Interviewer: What is the target?

Designer: It is a SPOR domain-containing protein from Planctomycetaceae, and the sequence may cover just one domain. The binder is a nanobody, and the site combines strands of the target with neighbouring loops.

Interviewer: Both chains are numbered sequentially, without an antibody numbering scheme.

The target sequence is: MFTFAVRLKQYQNDWYITVDGHRNAVHLRQKLQRKGLEGSRLQQLDGTSNYTFRIPQTSLATRVQLQKILRQHQQVRLLP

The starting nanobody is: QVQLVETGGGLVQTGGSLRLSCKASGRTSSILVMGWFRQAPGKERDFVAKIRLPFDTTTYADSVKGRFTISRDNASNMVYLLMNNLKPEDTAVYYCAAAKDFFSPGTKPSEYDYWGQGTQVTVSS

The predicted pose of the binder on its target:
Amino acid sequence: MFTFAVRLKQYQNDWYITVDGHRNAVHLRQKLQRKGLEGSRLQQLDGTSNYTFRIPQTSLATRVQLQKILRQHQQVRLLP
Amino acid sequence: QVQLVETGGGLVQTGGSLRLSCKASGRTSSILVMGWFRQAPGKERDFVAKIRLPFDTTTYADSVKGRFTISRDNASNMVYLLMNNLKPEDTAVYYCAAAKDFFSPGTKPSEYDYWGQGTQVTVSS
């Protein structure tokens, strides 16, 4: 089973998610959106294979929901 | 409105070290990339280093890799450029720059929204 790396960090009122691979980023963002976690456009990081998007924290539950989805994803390797 | 103020320039001998500081003030919450550029007399403003928030991802010009380190202090809105093993060709006015949009910038000056007034670094033989 192939996995892909993901990093998650809060900055101000937004959650930033960096994903290895463009297709992986597109699909993960779509999955989160279907769960009510609206993400920004993707930004490629400086010619790397990493893509970042942000999700605003709209409630106290946003962090818990986001972390739960990422930890339960069969292909996501959530990095520290 | 964001204001950037550079400090720390000066005269230093070849092989020496210097640390530049950039203090950001004003509406800084929109800034997601900060960088350093330099301009030698008669030359264009060249990219030196940048740091992209919030993961503090750094990028360096090839000419400074291994010698220069960009960093920031979350608490103070400061960005630093530590310059080691300085050479005469590092002589330039150094500018701090910032961009507010998540979807910018690379290594071109036109991609940055805010600029400081610069600080002179002179590396003597």
């Amino acid at each position: 089973m192939f996995t892909f790396a993901v990093r998650l960090k809060q900055y101000q009122n937004d959650w930033y998610i960096t994903v290895d691979g463009h297709r992986n980023a597109v699909h993960l963002r779509q999955k989160l959106q279907r769960k009510g976690l609206e993400g920004s456009r993707l930004q490629q990081l400086d010619g790397t294979s990493n893509y970042t998007f942000r999700i605003p924290q709209t409630s106290l539950a946003t962090r818990v929901q986001l972390q739960k989805i990422l930890r339960q994803h069969q292909q996501v390797r959530l990095l520290p | 409105q964001v204001q950037l103020v550079e400090t720390g320039g000066g005269l230093v001998q070849t092989g020496g070290s210097l640390r530049l500081s950039c203090k950001a003030s004003g509406r800084t919450s929109s800034i997601l990339v900060m960088g350093w550029f330099r301009q030698a007399p008669g030359k264009e403003r060249d990219f030196v280093a940048k740091i992209r928030l919030p993961f503090d991802t750094t990028t360096y010009a090839d000419s400074v890799k291994g010698r220069f380190t960009i960093s920031r202090d979350n608490a103070s809105n400061m960005v630093y450029l530590l310059m080691n093993n300085l050479k005469p060709e590092d002589t330039a006015v150094y500018y701090c720059a910032a961009a507010k949009d998540f979807f910018s910038p690379g290594t071109k000056p036109s991609e940055y929204d805010y600029w400081g007034q610069g600080t002179q670094v002179t590396v003597s033989s």

Which residues form the site?

Designer: The target offers K9, Y11, Y16, T18 and T52 on strands, and Q12, R41, Q43, L45, D46 and T48 in loops. Every structure and outcome here is computed, and nothing is measured.

Interviewer: How does the starting nanobody meet it?

Designer: In CDR1, the binder's S29 makes a backbone hydrogen bond to Q12, and L32 rests on Y11. In CDR2, K50 and R52 form salt bridges with D46, T59 hydrogen-bonds to it, and L53, P54 and F55 lie against the strands. In CDR3, F102 touches the target's Y16, Q43 and T52, while F103 meets R41 and Q43. Each round mutates the parent, meaning the best design so far.

Interviewer: Round 1 is P54Y, in CDR2. What happens?

Designer: The predicted effect is negative. The proline sits against the target's K9, Y11 and Y16, with a backbone hydrogen bond to K9. With tyrosine, no reliable binding arrangement emerges. Proline is compact and restrains the backbone, so a large aromatic replacement may spoil both fit and loop shape.

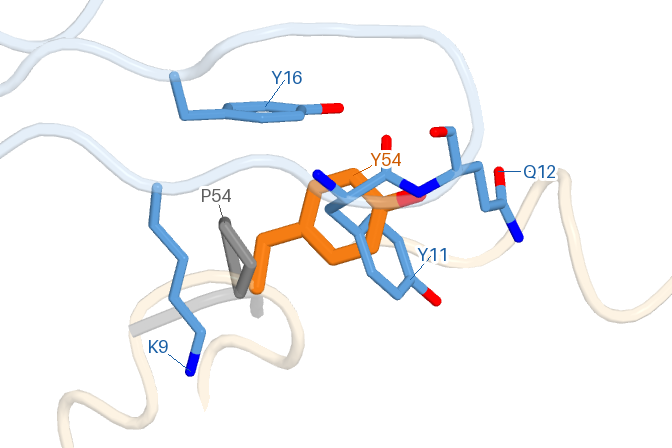
P54Y is overlaid on the parent's pose near target K9, Y11, Q12 and Y16, with the old side chain gray, the new one orange and target residues blue. Only one of the repeated predictions is pictured each time, with dashes for its possible hydrogen bonds; the text goes by what most predictions agree on, which may be fewer bonds.

Interviewer: And F55L, next door?

Designer: Predicted binding is reduced. The phenylalanine spreads across the target's R7, L8, K9, Y16 and T18, whereas the leucine variant cannot be placed with confidence. In this parent, the smaller side chain may cover that patch too poorly.

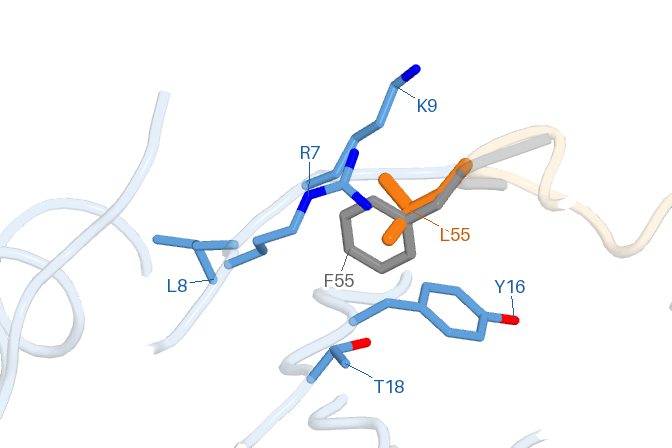
F55L is overlaid on the parent's pose beside target R7, L8, K9, Y16 and T18.

Interviewer: What about F55P?

Designer: The modelled interface deteriorates, and the pose is uncertain. Proline has little reach toward the strand residues that phenylalanine covers, and a second consecutive proline could distort CDR2.

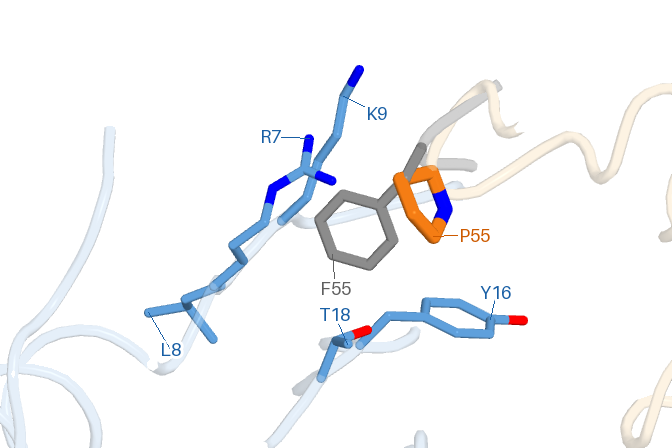
F55P is superimposed on the parent's pose near target R7, L8, K9, Y16 and T18.

Interviewer: Round 4 moves to CDR3 with F103E.

Designer: Predicted binding is essentially unchanged. The phenylalanine leans on the target's R41 and Q43, and glutamate keeps only Q43, forming no salt bridge with the arginine. The ring seems dispensable here. The starting design remains the parent.

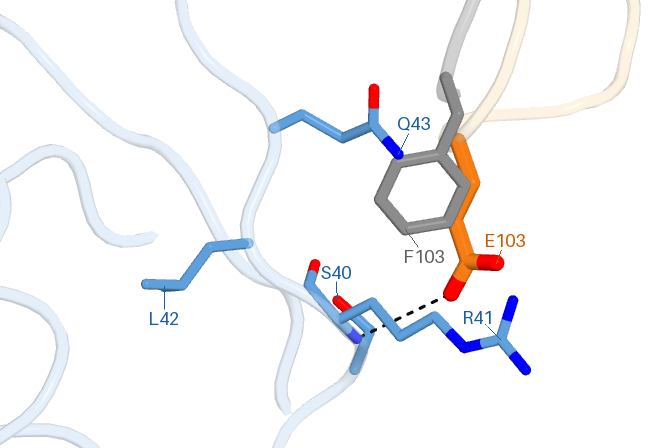
F103E is shown with target S40, R41, L42 and Q43.

Interviewer: How does I31V+P54G+F103L fare, with a mutation in each CDR?

Designer: Its predicted effect is negative, and no dependable pose appears. In the parent, I31 only grazes the target's Y11, P54 fits against K9, Y11 and Y16, and F103 meets R41 and Q43. Glycine removes the proline's ring and rigidity, a plausible cost, but the three effects cannot be separated.

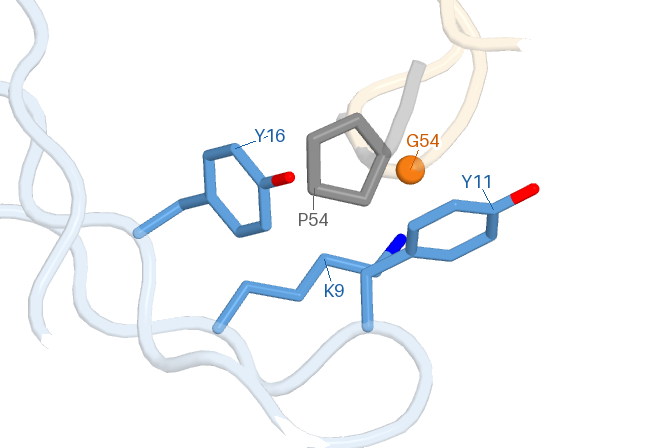
P54G is shown beside target K9, Y11 and Y16.

Interviewer: Round 6 is R52F, in CDR2.

Designer: The modelled interface improves. The arginine's salt bridge to the target's D46 gives way to phenylalanine packing against L45. The binder's S104 gains a hydrogen bond to D46, and F55 trades contact with L8 for I17. Covering a greasy leucine may be worth more than a second salt bridge to the same aspartate. This becomes the parent.

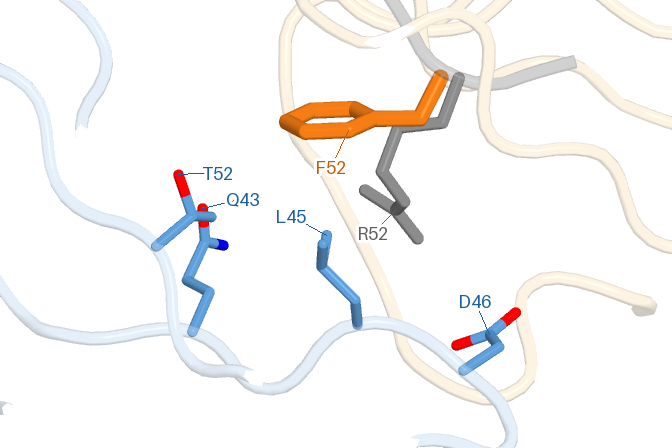
R52F is shown among target Q43, L45, D46 and T52.

Interviewer: What does S29N+L32Y+S104Q do?

Designer: Predicted binding is reduced. Beforehand, S29 lightly brushes the target's Q12 and L32 rests on Y11, both from CDR1, while S104 in CDR3 hydrogen-bonds to D46. Afterwards, the placement is unreliable. All three replacements are larger, so crowding is possible, though none can be singled out.

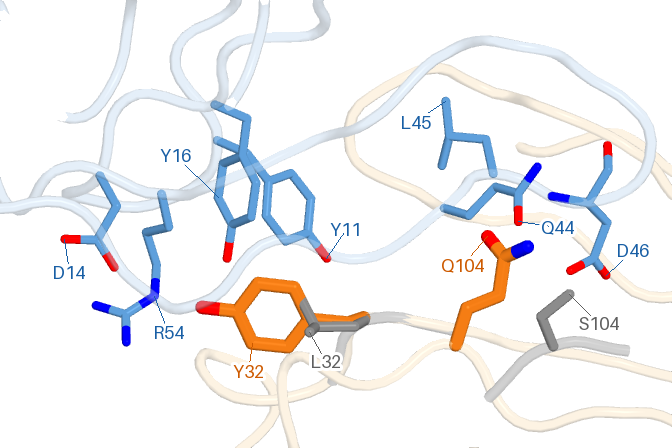
S104Q and L32Y are overlaid on the parent's pose near target Y11, Y16, L45 and D46.

Interviewer: Then comes L53E, in CDR2.

Designer: The predicted effect is negative, with no trustworthy pose. The leucine lies against the target's Y11. Glutamate would put a charge that prefers water beside that ring, which probably suits it less well than a hydrocarbon side chain.

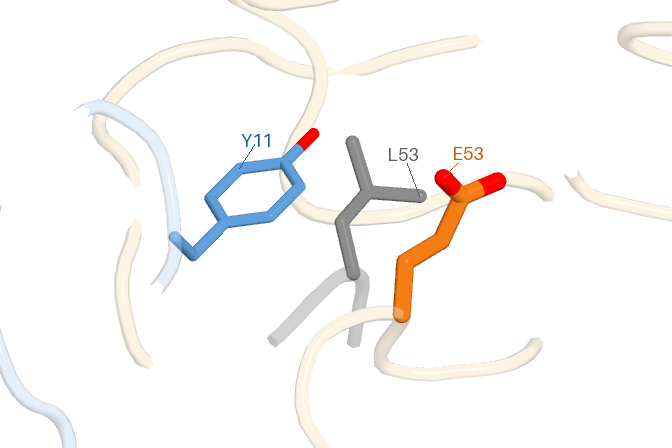
L53E is shown next to target Y11.

Interviewer: And L32Q, in CDR1?

Designer: Here the modelled interface deteriorates. This leucine also touches the target's Y11, and the glutamine variant has no well-defined placement. A polar amide may be a poor substitute for that nonpolar contact.

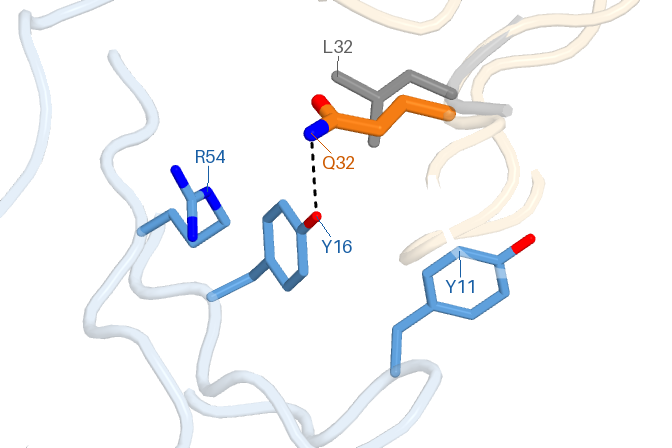
L32Q is shown with target Y11, Y16 and R54.

Interviewer: Round 10 combines F55N+D101V+F102M.

Designer: Predicted binding is reduced, and the pose is again doubtful. The parent's F55 covers the target's R7, K9, Y16, I17 and T18. In CDR3, D101 has no consistent contact, while F102 touches Q43 and L45 and makes a backbone hydrogen bond to Q43. A small polar residue at 55 could be costly, but the other mutations may contribute.

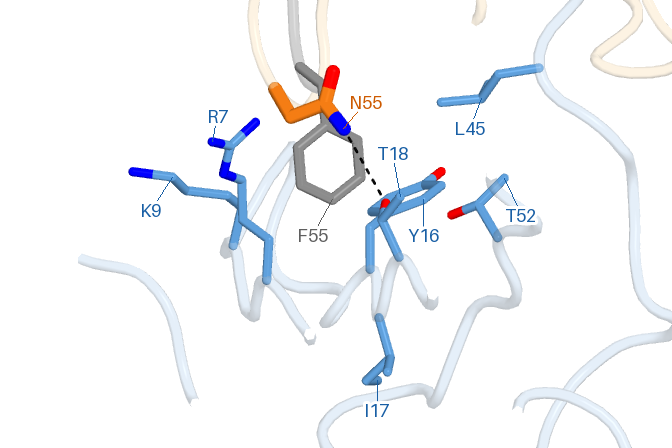
F55N is shown near target R7, K9, Y16, I17 and T18.

Interviewer: What about F55R alone?

Designer: The predicted effect is strongly negative. The ring's strand contacts go, with no credible arrangement to replace them. Arginine would bring positive charge near the target's R7 and K9, so repulsion is a reasonable inference.

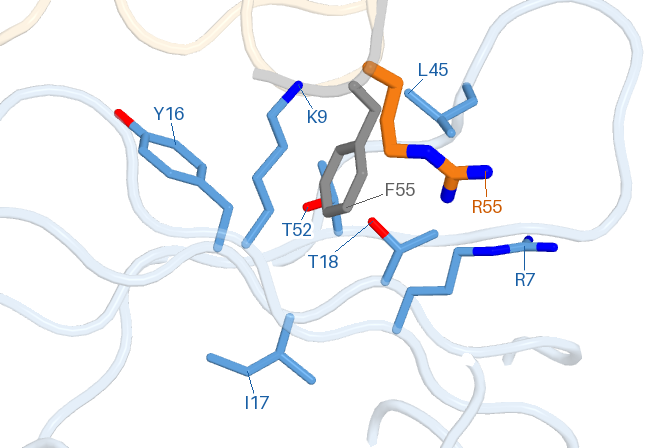
F55R is shown near target R7, K9, Y16, I17 and T18.

Interviewer: Round 12 is L53I+T57F+F102L, across CDR2 and CDR3.

Designer: Predicted binding is improved. Isoleucine at 53 keeps the contact with the target's Y11. Where threonine at 57 only skims L45, phenylalanine reaches L45, D46 and T48. Residue 102 gives up Q43 and L45 and touches the target's R54 instead. The binder's F103 gains contact with R41, and S104 swaps its hydrogen bond to D46 for a backbone one to Q43. Wider coverage of the loop may help, but this round isolates no single mutation. All three enter the parent.

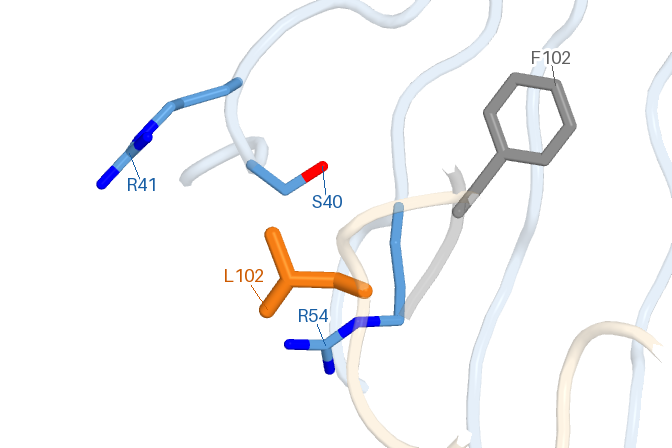
F102L is shown with the old binder laid onto the new pose, near target S40, R41 and R54.

Interviewer: What follows from L32F?

Designer: The modelled interface deteriorates sharply. The leucine now sits against the target's Y11 and Y16, and with phenylalanine the pose becomes uncertain. Since both side chains are hydrophobic, the ring's size or shape is the likelier difficulty.

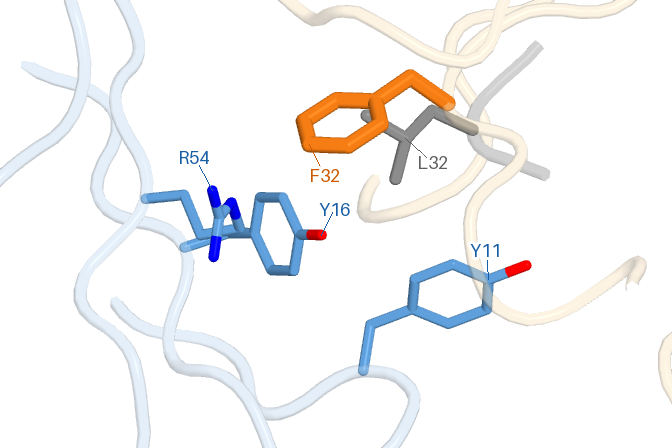
L32F is shown beside target Y11, Y16 and R54.

Interviewer: Round 14 returns to F55L, on the current parent.

Designer: The predicted effect is strongly positive. Residue 55 keeps the target's K9, leaves R7, Y16, I17 and T18, and reaches L45 and T52. CDR1 loosens: I31 loses a backbone hydrogen bond to Y11, and L32 no longer packs against Y11 and Y16.

Interviewer: Why does that differ from round 2?

Designer: The background now carries R52F+L53I+T57F+F102L. Those mutations may support a shifted fit in which leucine nestles between the strands and L45, though which ones matter is unresolved. A mutation's value depends on its surroundings, and this time F55L is carried forward.

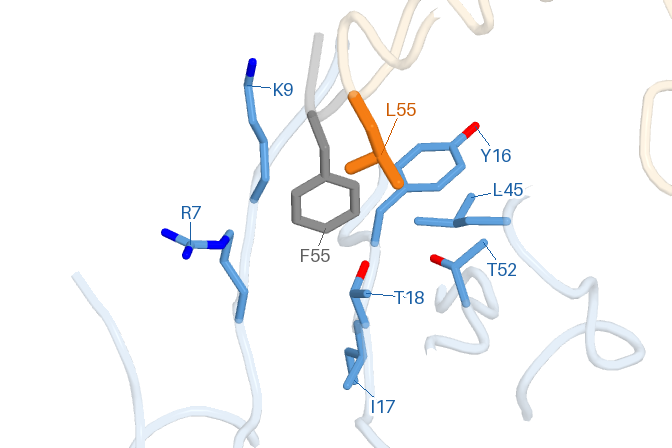
F55L is shown among target R7, K9, Y16, T18, L45 and T52.

Interviewer: What happens with the reversion F57T?

Designer: Predicted binding is reduced. The phenylalanine lies across the target's L45, D46 and T48, while threonine makes no lasting contact. This isolates position 57 and suggests that the ring's reach matters in this parent, so it stays.

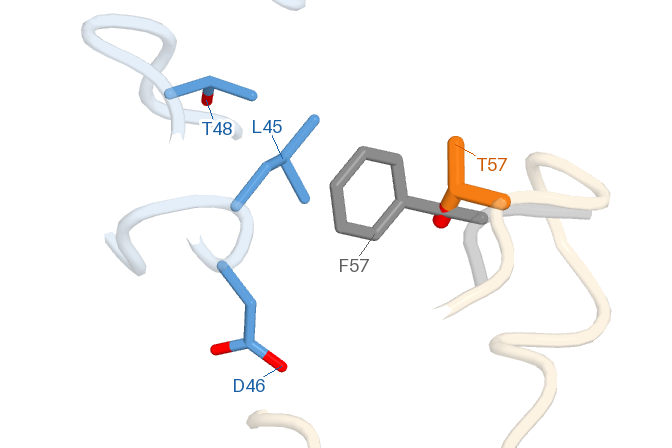
F57T is shown beside target L45, D46 and T48.

Interviewer: Round 16 is L32F+F52Y+S104G.

Designer: The modelled interface deteriorates greatly. Residue 32 goes from grazing the target's Y11 and Y16 to packing on Y11. The binder's F52, which in this parent rests on Y16, shifts to L45 as tyrosine. Residue 104 only brushes Q43 either way, and F57 loses contact with D46. These modest changes do not readily explain so large a drop. L32F also fares badly alone in an earlier parent, but that does not settle the cause here.

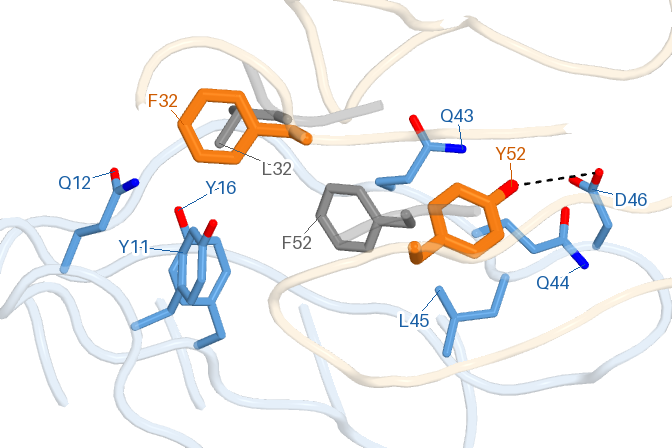
F52Y and L32F are shown near target Y11, Y16, Q43, L45 and D46.

Interviewer: And the reversion L102F, in CDR3?

Designer: Predicted binding is about unchanged. Leucine hardly meets the target's Q43, whereas phenylalanine touches its Y16, S40, Q43, F53 and R54, and the binder's S104 also settles against Q43. More contact evidently need not mean better predicted binding. The parent keeps leucine.

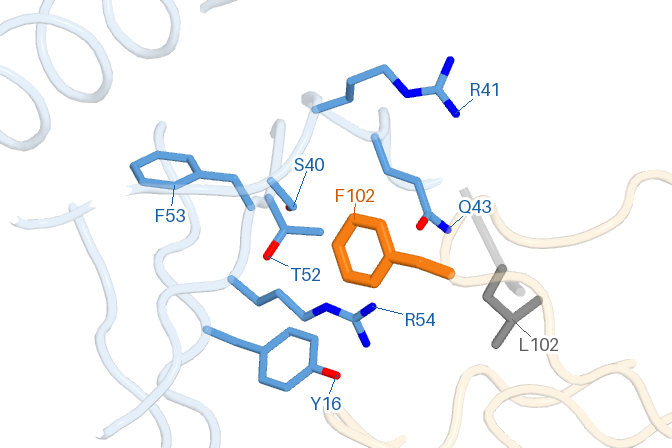
L102F is shown among target Y16, S40, Q43, F53 and R54.

Interviewer: Which design is best overall?

Designer: The one from round 14, carrying R52F+L53I+F55L+T57F+F102L. Its predicted binding is greatly improved over the start, although confidence in the modelled interface is only moderate.

Its sequence is: QVQLVETGGGLVQTGGSLRLSCKASGRTSSILVMGWFRQAPGKERDFVAKIFIPLDFTTYADSVKGRFTISRDNASNMVYLLMNNLKPEDTAVYYCAAAKDLFSPGTKPSEYDYWGQGTQVTVSS

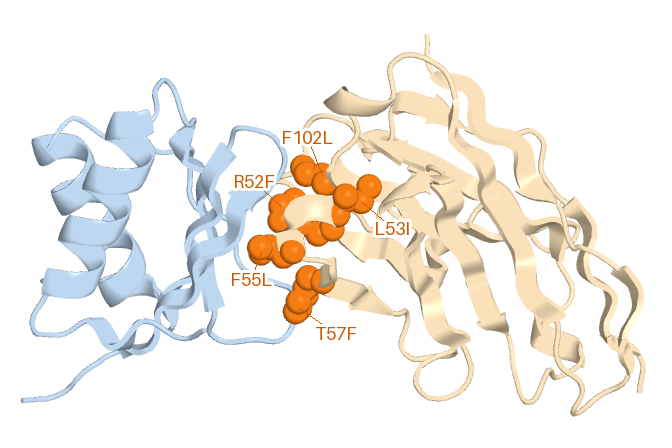
The whole final complex is shown with the target pale blue, the binder pale orange and side chains that differ from the start as orange spheres.

Interviewer: So what does this target want from a binder?

Designer: The predictions favor an interface carried by a largely hydrophobic CDR2. That means phenylalanine at 52 against the target's Y16, leucine or isoleucine at 53 against Y11, and proline at 54 against both tyrosines. They favor phenylalanine at 57 over L45, D46 and T48. Leucine at 55 fits against the target's K9, L45 and T52, but is favored only with the other mutations in place.

Polar contacts frame this patch, although their individual worth is untested. The binder's K50 and T59 engage D46, D56 forms a salt bridge with K9, and S29 makes a backbone hydrogen bond to Q12. CDR3 looks more tolerant, with leucine or phenylalanine acceptable at 102 and little apparent need for a ring at 103.

The predictions argue against glutamate at 53, tyrosine at 54, proline or especially arginine at 55, and threonine at 57. At 32, they favor keeping leucine over either polar glutamine or bulky phenylalanine.